The target is a DUF3240 domain-containing protein from Fusobacteriales, possibly a single domain of it.

Target sequence: MYFMFLKIIDIDYKDDIFLALESVEIDKASYVEGNNLDSILRDEMPIFKGFFKTEEDKSKKVILITALVKEKKQIDDFINILKEADIDIENDDIIRVVAWKVDYIFDKIEKS

Starting nanobody, numbered sequentially along the chain: EVQLVESGGGLVQAGGSLRLSCVASGIKGSGGIMAWYRQPPGNERDWVATIWVGLIDYADSVKGRFTVSRDNAKNTLYLQMNSLEPEDTATYYCWDSRSNIWGQGTLVTVSS

Predicted starting complex, target first:
């Protein structure tokens, strides 16, 4: 059992990413809409504005997703289906995924 | 700039066939969620079919009669419409999820 933390950096792909999560049976994830701190710091701190001005104008919004994932393979399959959808996650700043093994879970009792 | 251009609409007798095309330019890669919608005269826009990667879903009213396909090399979405009925009369629209852009539509008229 893994806890997955997923950040959607480019929200234009949010619907693709939601559908991909469902397709690999990561289907009870929860999400929140947040703000991109890097974007806010660049806009609020004029001394850095001139230093980094050549960056593309990025959305100030991000989506953060948490899920419990049964198998690491589901995360690998999720990454692969995004590549099949022609989402260039290796070269573009679109998502960030981290996951770790879970030592303790309290949840409803599942029947076999 | 994202543009979607539908074509292939026209007048056809009931029982006939038409093939619609939607040529997309400026879209963020291929394989994303795209859909066909239709708007009958004086009515709201209704969902017809959606394609993602290679997975396709249809409205119940068109299952077995309509077929969606996509040529990713040409960035073109197709709608093959067979066994047309007068209630299929509508303006047909193409939609791209990643851009949230609609085409201008192509009119299909099915005469009895």
């Amino acid at each position: 059992m893994y806890f997955m933390f997923l950040k959607i950096i480019d929200i234009d792909y949010k619907d693709d990413i939601f559908l991909a999560l469902e397709s690999v049976e990561i289907d009870k994830a929860s999400y929140v809409e947040g703000n991109n701190l890097d974007s806010i710091l660049r806009d609020e701190m004029p001394i850095f504005k001139g230093f980094f001005k050549t960056e593309e104008d990025k959305s100030k919004k991000v989506i953060l997703i948490t899920a419990l994932v049964k198998e690491k393979k589901q995360i690998d399959d999720f990454i692969n289906i995004l590549k099949e959808a022609d989402i260039d996650i290796e070269n573009d700043d679109i998502i960030r995924v981290v996951a770790w093994k879970v030592d303790y879970i309290f949840d409803k009792i599942e029947k076999s | 700039e994202v543009q979607l251009v539908e074509s292939g609409g026209g007048l056809v007798q009931a029982g006939g066939s038409l093939r619609l095309s939607c040529v997309a330019s400026g879209i963020k890669g291929s394989g994303g969620i795209m859909a066909w919608y239709r708007q009958p005269p004086g009515n709201e826009r209704d969902w017809v079919a959606t394609i993602w990667v290679g997975l396709i879903d249809y409205a119940d009213s068109v299952k077995g009669r309509f077929t969606v396909s996509r040529d990713n090399a040409k960035n073109t979405l197709y709608l093959q419409m067979n066994s047309l009925e007068p209630e299929d009369t509508a303006t047909y629209y193409c939609w791209d999820s990643r851009s949230n852009i609609w085409g201008q539509g192509t009119l299909v008229t099915v005469s009895s």

Nothing here is measured: every structure and every effect on binding is a prediction.

The first mutant is Lys28→Ser. In the binder's CDR1, Lys28 forms salt bridges with target Asp10 and Asp12 and rests against Asp12 and Tyr13. Predicted binding is greatly diminished, and the mutant cannot be placed reliably on the target. Serine probably lacks the reach and charge that these acidic residues call for.

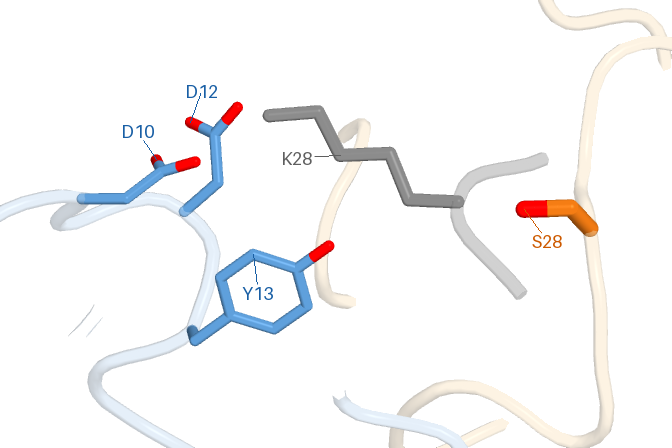
Lys28→Ser overlaid on the earlier pose near target Asp10, Asp12 and Tyr13, with the old side chain gray, the new one orange and target residues blue. These views use one predicted model apiece and draw its polar contacts as dashes; the discussion ignores those that don't recur across predictions.

Binder Ile33, also in CDR1, lies against target Asp15 and Leu19. For the Ile33→Lys variant, predicted affinity declines steeply, and no dependable complex emerges. Despite the nearby aspartate, a long, charged side chain seems a poor substitute for a compact hydrophobic one beside Leu19.

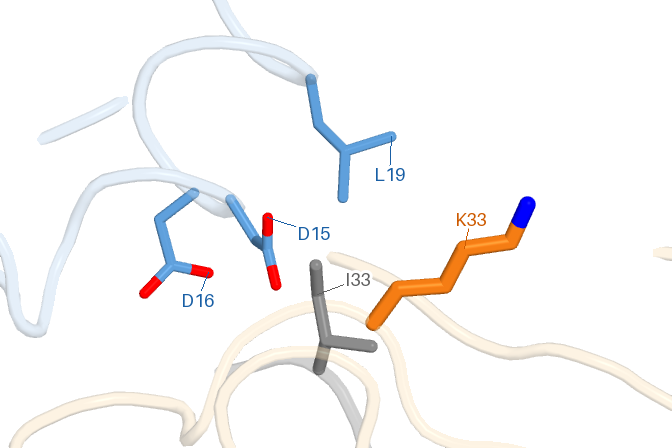
Ile33→Lys with target Asp15, Asp16 and Leu19.

Consider Gly32→Ile, at a CDR1 glycine that only grazes target Asp16 and Ala85. It worsens predicted binding severely and leaves the binding mode uncertain. There may be no room for a branched side chain, or the loop may need glycine's backbone freedom.

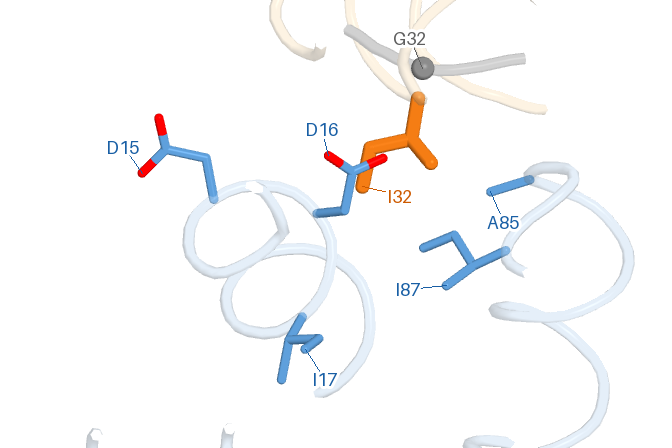
Gly32→Ile overlaid on the earlier pose, with target Asp15, Asp16, Ile17, Ala85 and Ile87.

Binder Leu55, in CDR2, has no lasting contact with the target. Leu55→Lys makes predicted binding much weaker, with no trustworthy placement. The contacts do not explain this, though the leucine might support the shape of its own loop.

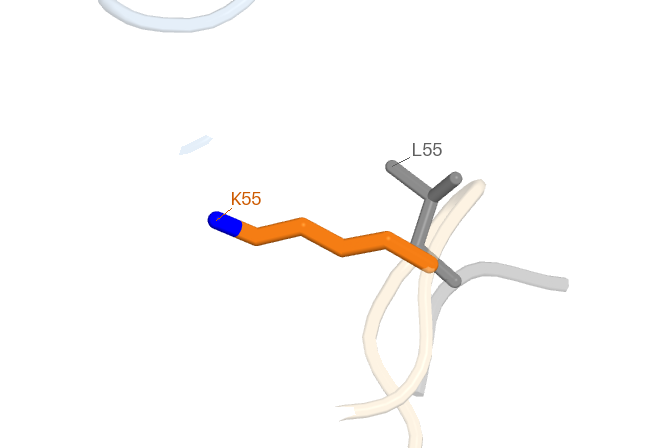
Leu55→Lys overlaid on the earlier pose, with no target residue near enough to draw.

Gly31 in CDR1 just brushes target Ala85. Adding Gly31→Ala to the binder should make binding about the same. The new methyl group settles against Ala85, so a side chain appears to fit, but this contact brings no evident gain. The starting design remains the running best.

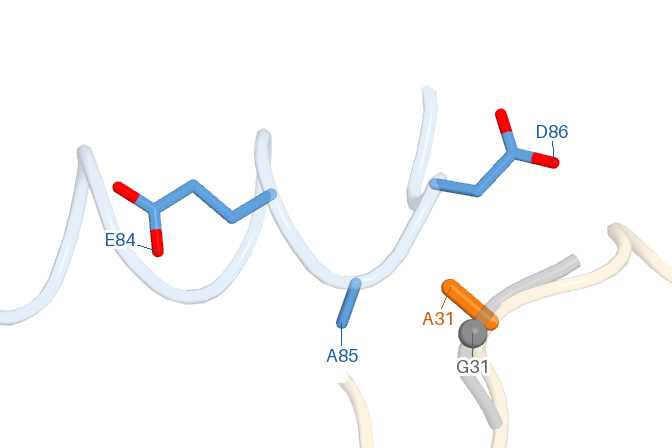
Gly31→Ala with target Glu84, Ala85 and Asp86.

Mutant Val53→Lys changes a CDR2 residue that sits against Glu84 and Ala85 on a target helix. Predicted binding is diminished. The lysine keeps both contacts, reaches Ile81 and forms a salt bridge with Glu84. An exposed ion pair may not repay the cost of ordering a flexible side chain and stripping water from the charges.

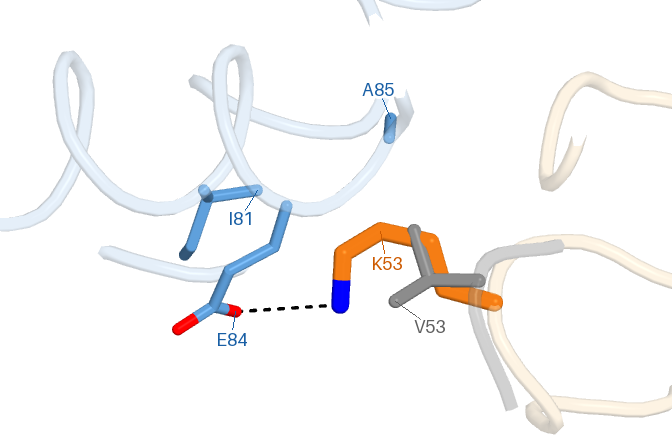
Val53→Lys with target Ile81, Glu84 and Ala85.

Ile33→Val shortens the binder side chain that meets target Asp15 and Leu19. For this variant, predicted affinity improves, and it becomes the running best. Valine retains both contacts and adds target Asp16. Binder Ser97 now also nestles against Asp15, while binder Lys28 loses its close packing with Asp12. Removing a carbon plausibly lets the binder sit closer to this helix while staying hydrophobic beside Leu19.

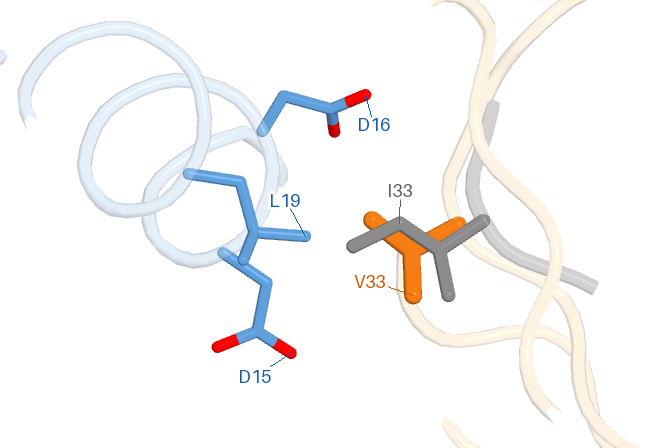
Ile33→Val with target Asp15, Asp16 and Leu19.

Consider Trp52→Phe in CDR2, where the tryptophan hydrogen-bonds to target Asp16 and lies across Asp16, Leu19, Ala20 and Ile81. It improves predicted binding and joins Val33 in the running best. Phenylalanine keeps that packing and extends it to Ala85, although the hydrogen bond goes, as does one between binder Ser30 and target Asp86. The smaller ring likely fits this largely hydrophobic patch well enough to outweigh those losses.

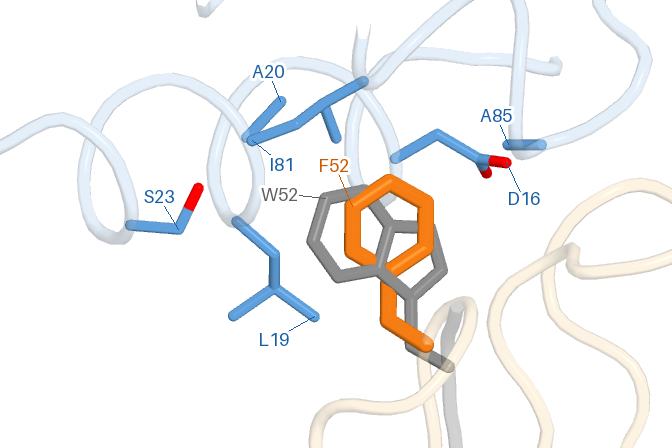
Trp52→Phe with target Asp16, Leu19, Ala20, Ser23, Ile81 and Ala85.

Binder Arg98, in CDR3, forms a salt bridge with target Asp16, hydrogen-bonds to the backbone of Ala85 and leans on Tyr13, Asp16 and Ile87. Arg98→Phe makes predicted binding far weaker, and the complex cannot be modelled with confidence. A phenyl ring offers neither charge nor hydrogen-bond donors, which probably leaves Asp16 and the Ala85 carbonyl without their partner.

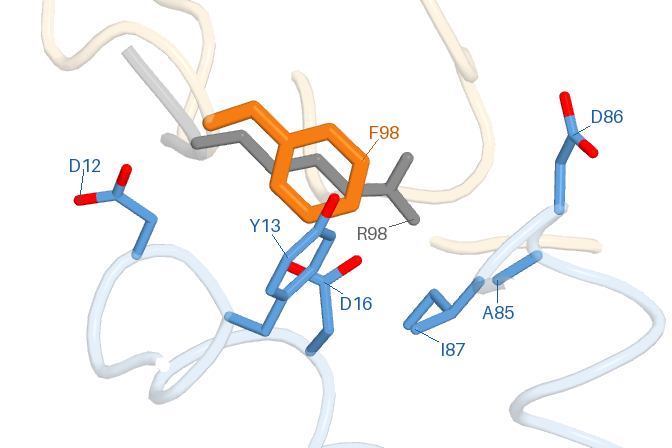
Arg98→Phe overlaid on the earlier pose, with target Asp12, Tyr13, Asp16, Ala85, Asp86 and Ile87.

Binder Phe52 covers target Asp16, Leu19, Ala20, Ile81 and Ala85. Introducing Phe52→Ile should make binding much weaker, and no reliable pose is found. Hydrophobicity alone seems insufficient: a short, branched side chain probably cannot span the patch as a flat ring does.

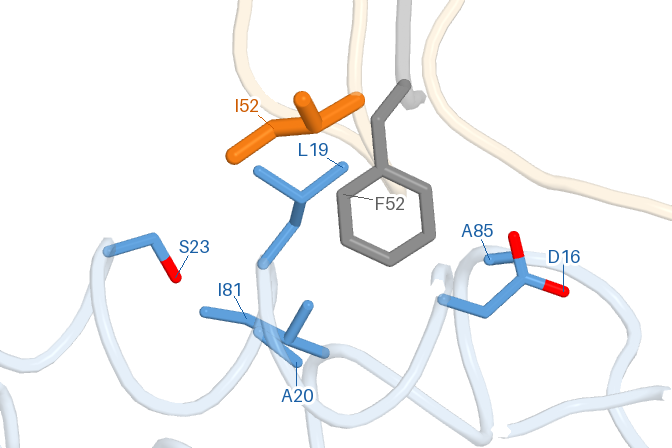
Phe52→Ile with target Asp16, Leu19, Ala20, Ser23, Ile81 and Ala85.

Mutant Phe52→Tyr adds a hydroxyl to the binder ring that occupies this same patch. Predicted binding is sharply diminished, and the mutant's position on the target is unresolved. Since the larger tryptophan is accommodated, the likelier problem is a polar group at the ring's tip, pointing into mostly nonpolar surroundings.

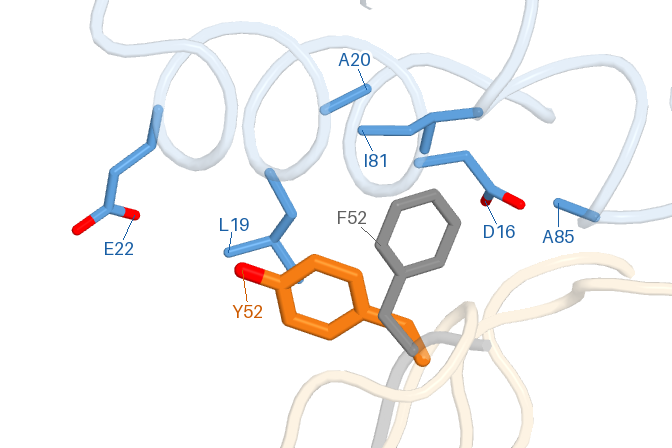
Phe52→Tyr overlaid on the earlier pose, with target Asp16, Leu19, Ala20, Glu22, Ile81 and Ala85.

Binder Gly29, in CDR1, makes only glancing contact with Asp86 in a target loop. For the Gly29→Ser variant, predicted affinity declines. The serine finds no consistent partner, and neighboring Ser30 loses its backbone hydrogen bond to Asp86. Glycine may permit a loop shape that presents Ser30 to the target.

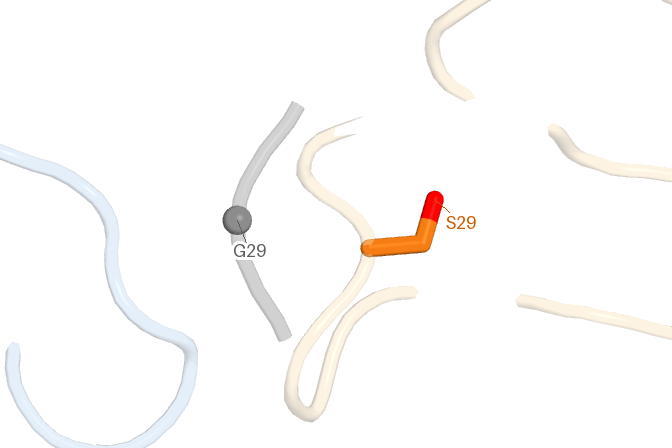
Gly29→Ser with the old binder overlaid on the new pose and no target residue near enough to draw.

Consider Val53→His, replacing the binder valine that rests on target Glu84 and Ala85. It worsens predicted binding. Histidine lies against Glu84 and hydrogen-bonds to it but gives up Ala85. As with lysine, a polar link to Glu84 seems worth less than valine's compact, nonpolar fit.

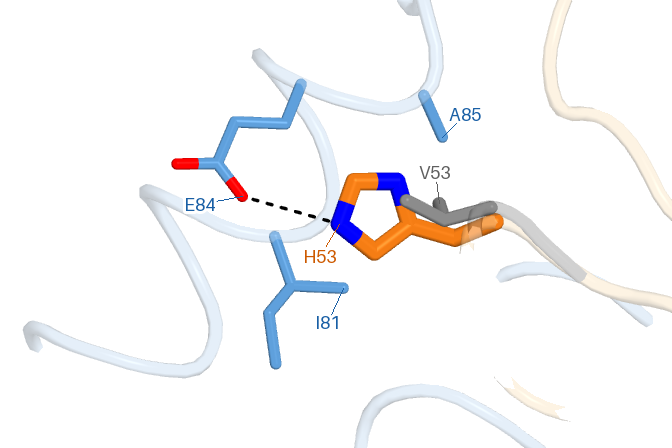
Val53→His with target Ile81, Glu84 and Ala85.

Binder Val33 contacts target Asp15, Asp16 and Leu19. Val33→His makes predicted binding far weaker. Residue 33 gains a backbone hydrogen bond to Asp16 but stays packed only against Leu19, and binder Ser97 loses its packing with Asp15. Taken with the lysine, isoleucine and valine results, this suggests a tight space suited to a small hydrophobic residue.

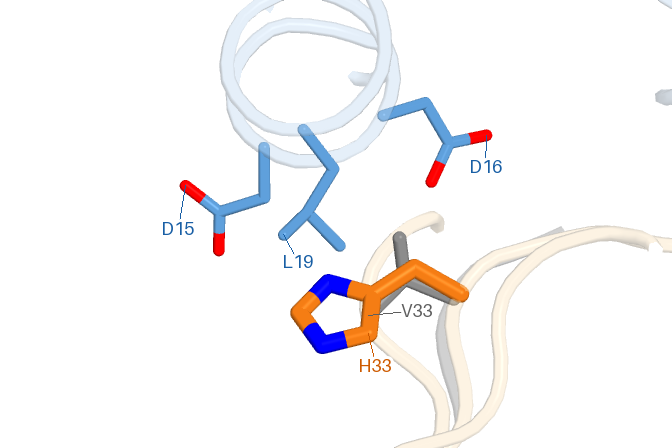
Val33→His with target Asp15, Asp16 and Leu19.

Binder Gly31 still only skims target Ala85. Adding Gly31→Asn should make binding tighter, and the mutation is carried forward with Val33 and Phe52. Asparagine rests against Ala85 and hydrogen-bonds to the backbone of target Glu84. Alanine touched Ala85 without benefit, albeit in the starting design, so the hydrogen bond is the likely source of the gain.

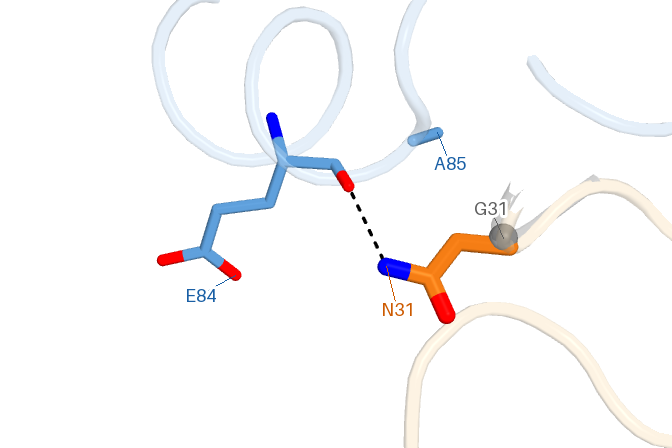
Gly31→Asn with target Glu84 and Ala85.

Mutant Gly29→Arg puts a positive charge where the binder's glycine lightly touches target Asp86. Predicted binding is greatly diminished. Arginine makes no sustained contact with the target, and binder Lys28 loses its salt bridge to Asp12. Both substitutions at position 29 cost a neighbor its interaction, which points to a role for glycine in shaping CDR1.

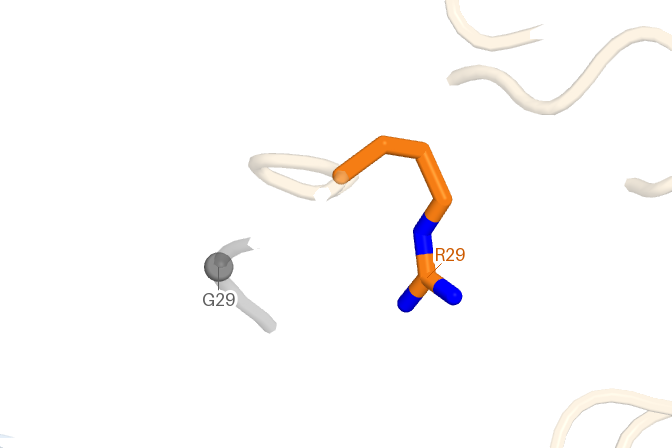
Gly29→Arg with the old binder overlaid on the new pose and no target residue near enough to draw.

Phe52→Tyr returns, now with Asn31 in the binder and the phenylalanine still covering target Asp16, Leu19, Ala20, Ile81 and Ala85. Predicted affinity declines, though less steeply than before. This time a pose is resolved, in which tyrosine keeps all those contacts and hydrogen-bonds to the backbone of Asp16. That bond apparently does not cover the cost of burying the hydroxyl.

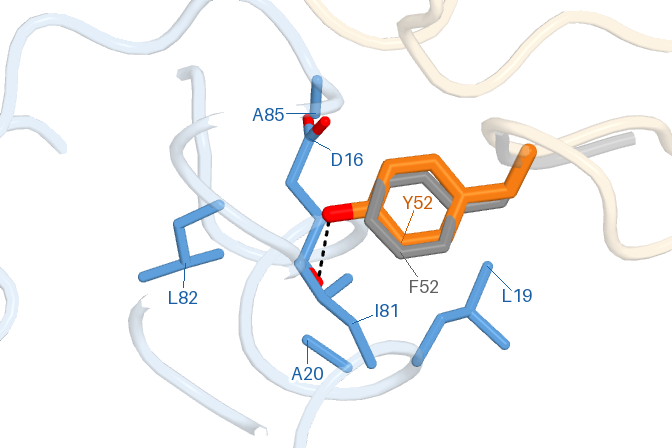
Phe52→Tyr with target Asp16, Leu19, Ala20, Ile81, Leu82 and Ala85.

Consider Ser97→Asn in CDR3, where the serine touches target Asp15 and hydrogen-bonds to it. It worsens predicted binding greatly. Asparagine still touches Asp15, but its hydrogen bond goes to Asp16, and binder Val33 loses contact with Asp15. The longer side chain may disturb the close fit that Ser97 and Val33 share.

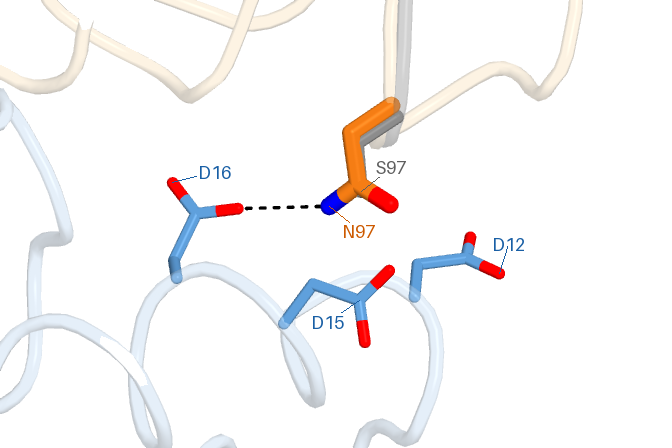
Ser97→Asn with target Asp12, Asp15 and Asp16.

The best design overall carries Gly31→Asn + Ile33→Val + Trp52→Phe. It is predicted to bind far better than the starting nanobody, and its interface is modelled with confidence.

Final sequence: EVQLVESGGGLVQAGGSLRLSCVASGIKGSNGVMAWYRQPPGNERDWVATIFVGLIDYADSVKGRFTVSRDNAKNTLYLQMNSLEPEDTATYYCWDSRSNIWGQGTLVTVSS

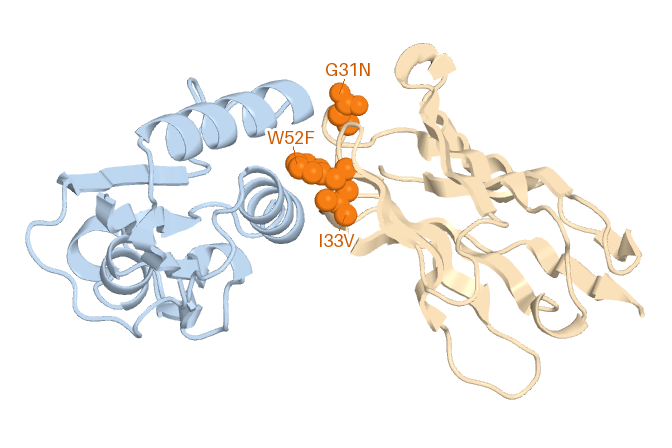
The final complex, with the target pale blue, the binder pale orange and the side chains that differ from the start shown as orange spheres.

Against this target, the predictions favor a close hydrophobic fit supported by well-placed polar groups. The target's helical patch of Leu19, Ala20, Ile81 and Ala85 is best served by an aromatic ring at binder position 52, with phenylalanine preferred to tryptophan or tyrosine and isoleucine a poor replacement. Small hydrophobic residues suit the flanks: Val33 against target Asp15, Asp16 and Leu19, and Val53 against target Glu84 and Ala85.

The favored polar contacts pair binder Lys28 with target Asp12, and binder Arg98 with target Asp16 and the Ala85 backbone. Short hydrogen-bonding residues complete the interface: binder Ser97 to target Asp15, Ser30 to Asp86, and Asn31 to the Glu84 backbone.

The predictions argue against removing the charges at binder positions 28 and 98, putting larger polar residues at 33, 53 or 97, or replacing Gly29, Gly32 or Leu55, even though those last residues make little or no contact. Although the site is acidic, every added lysine or arginine weakens predicted binding, so a nearby carboxylate is not reason enough to add a positive charge.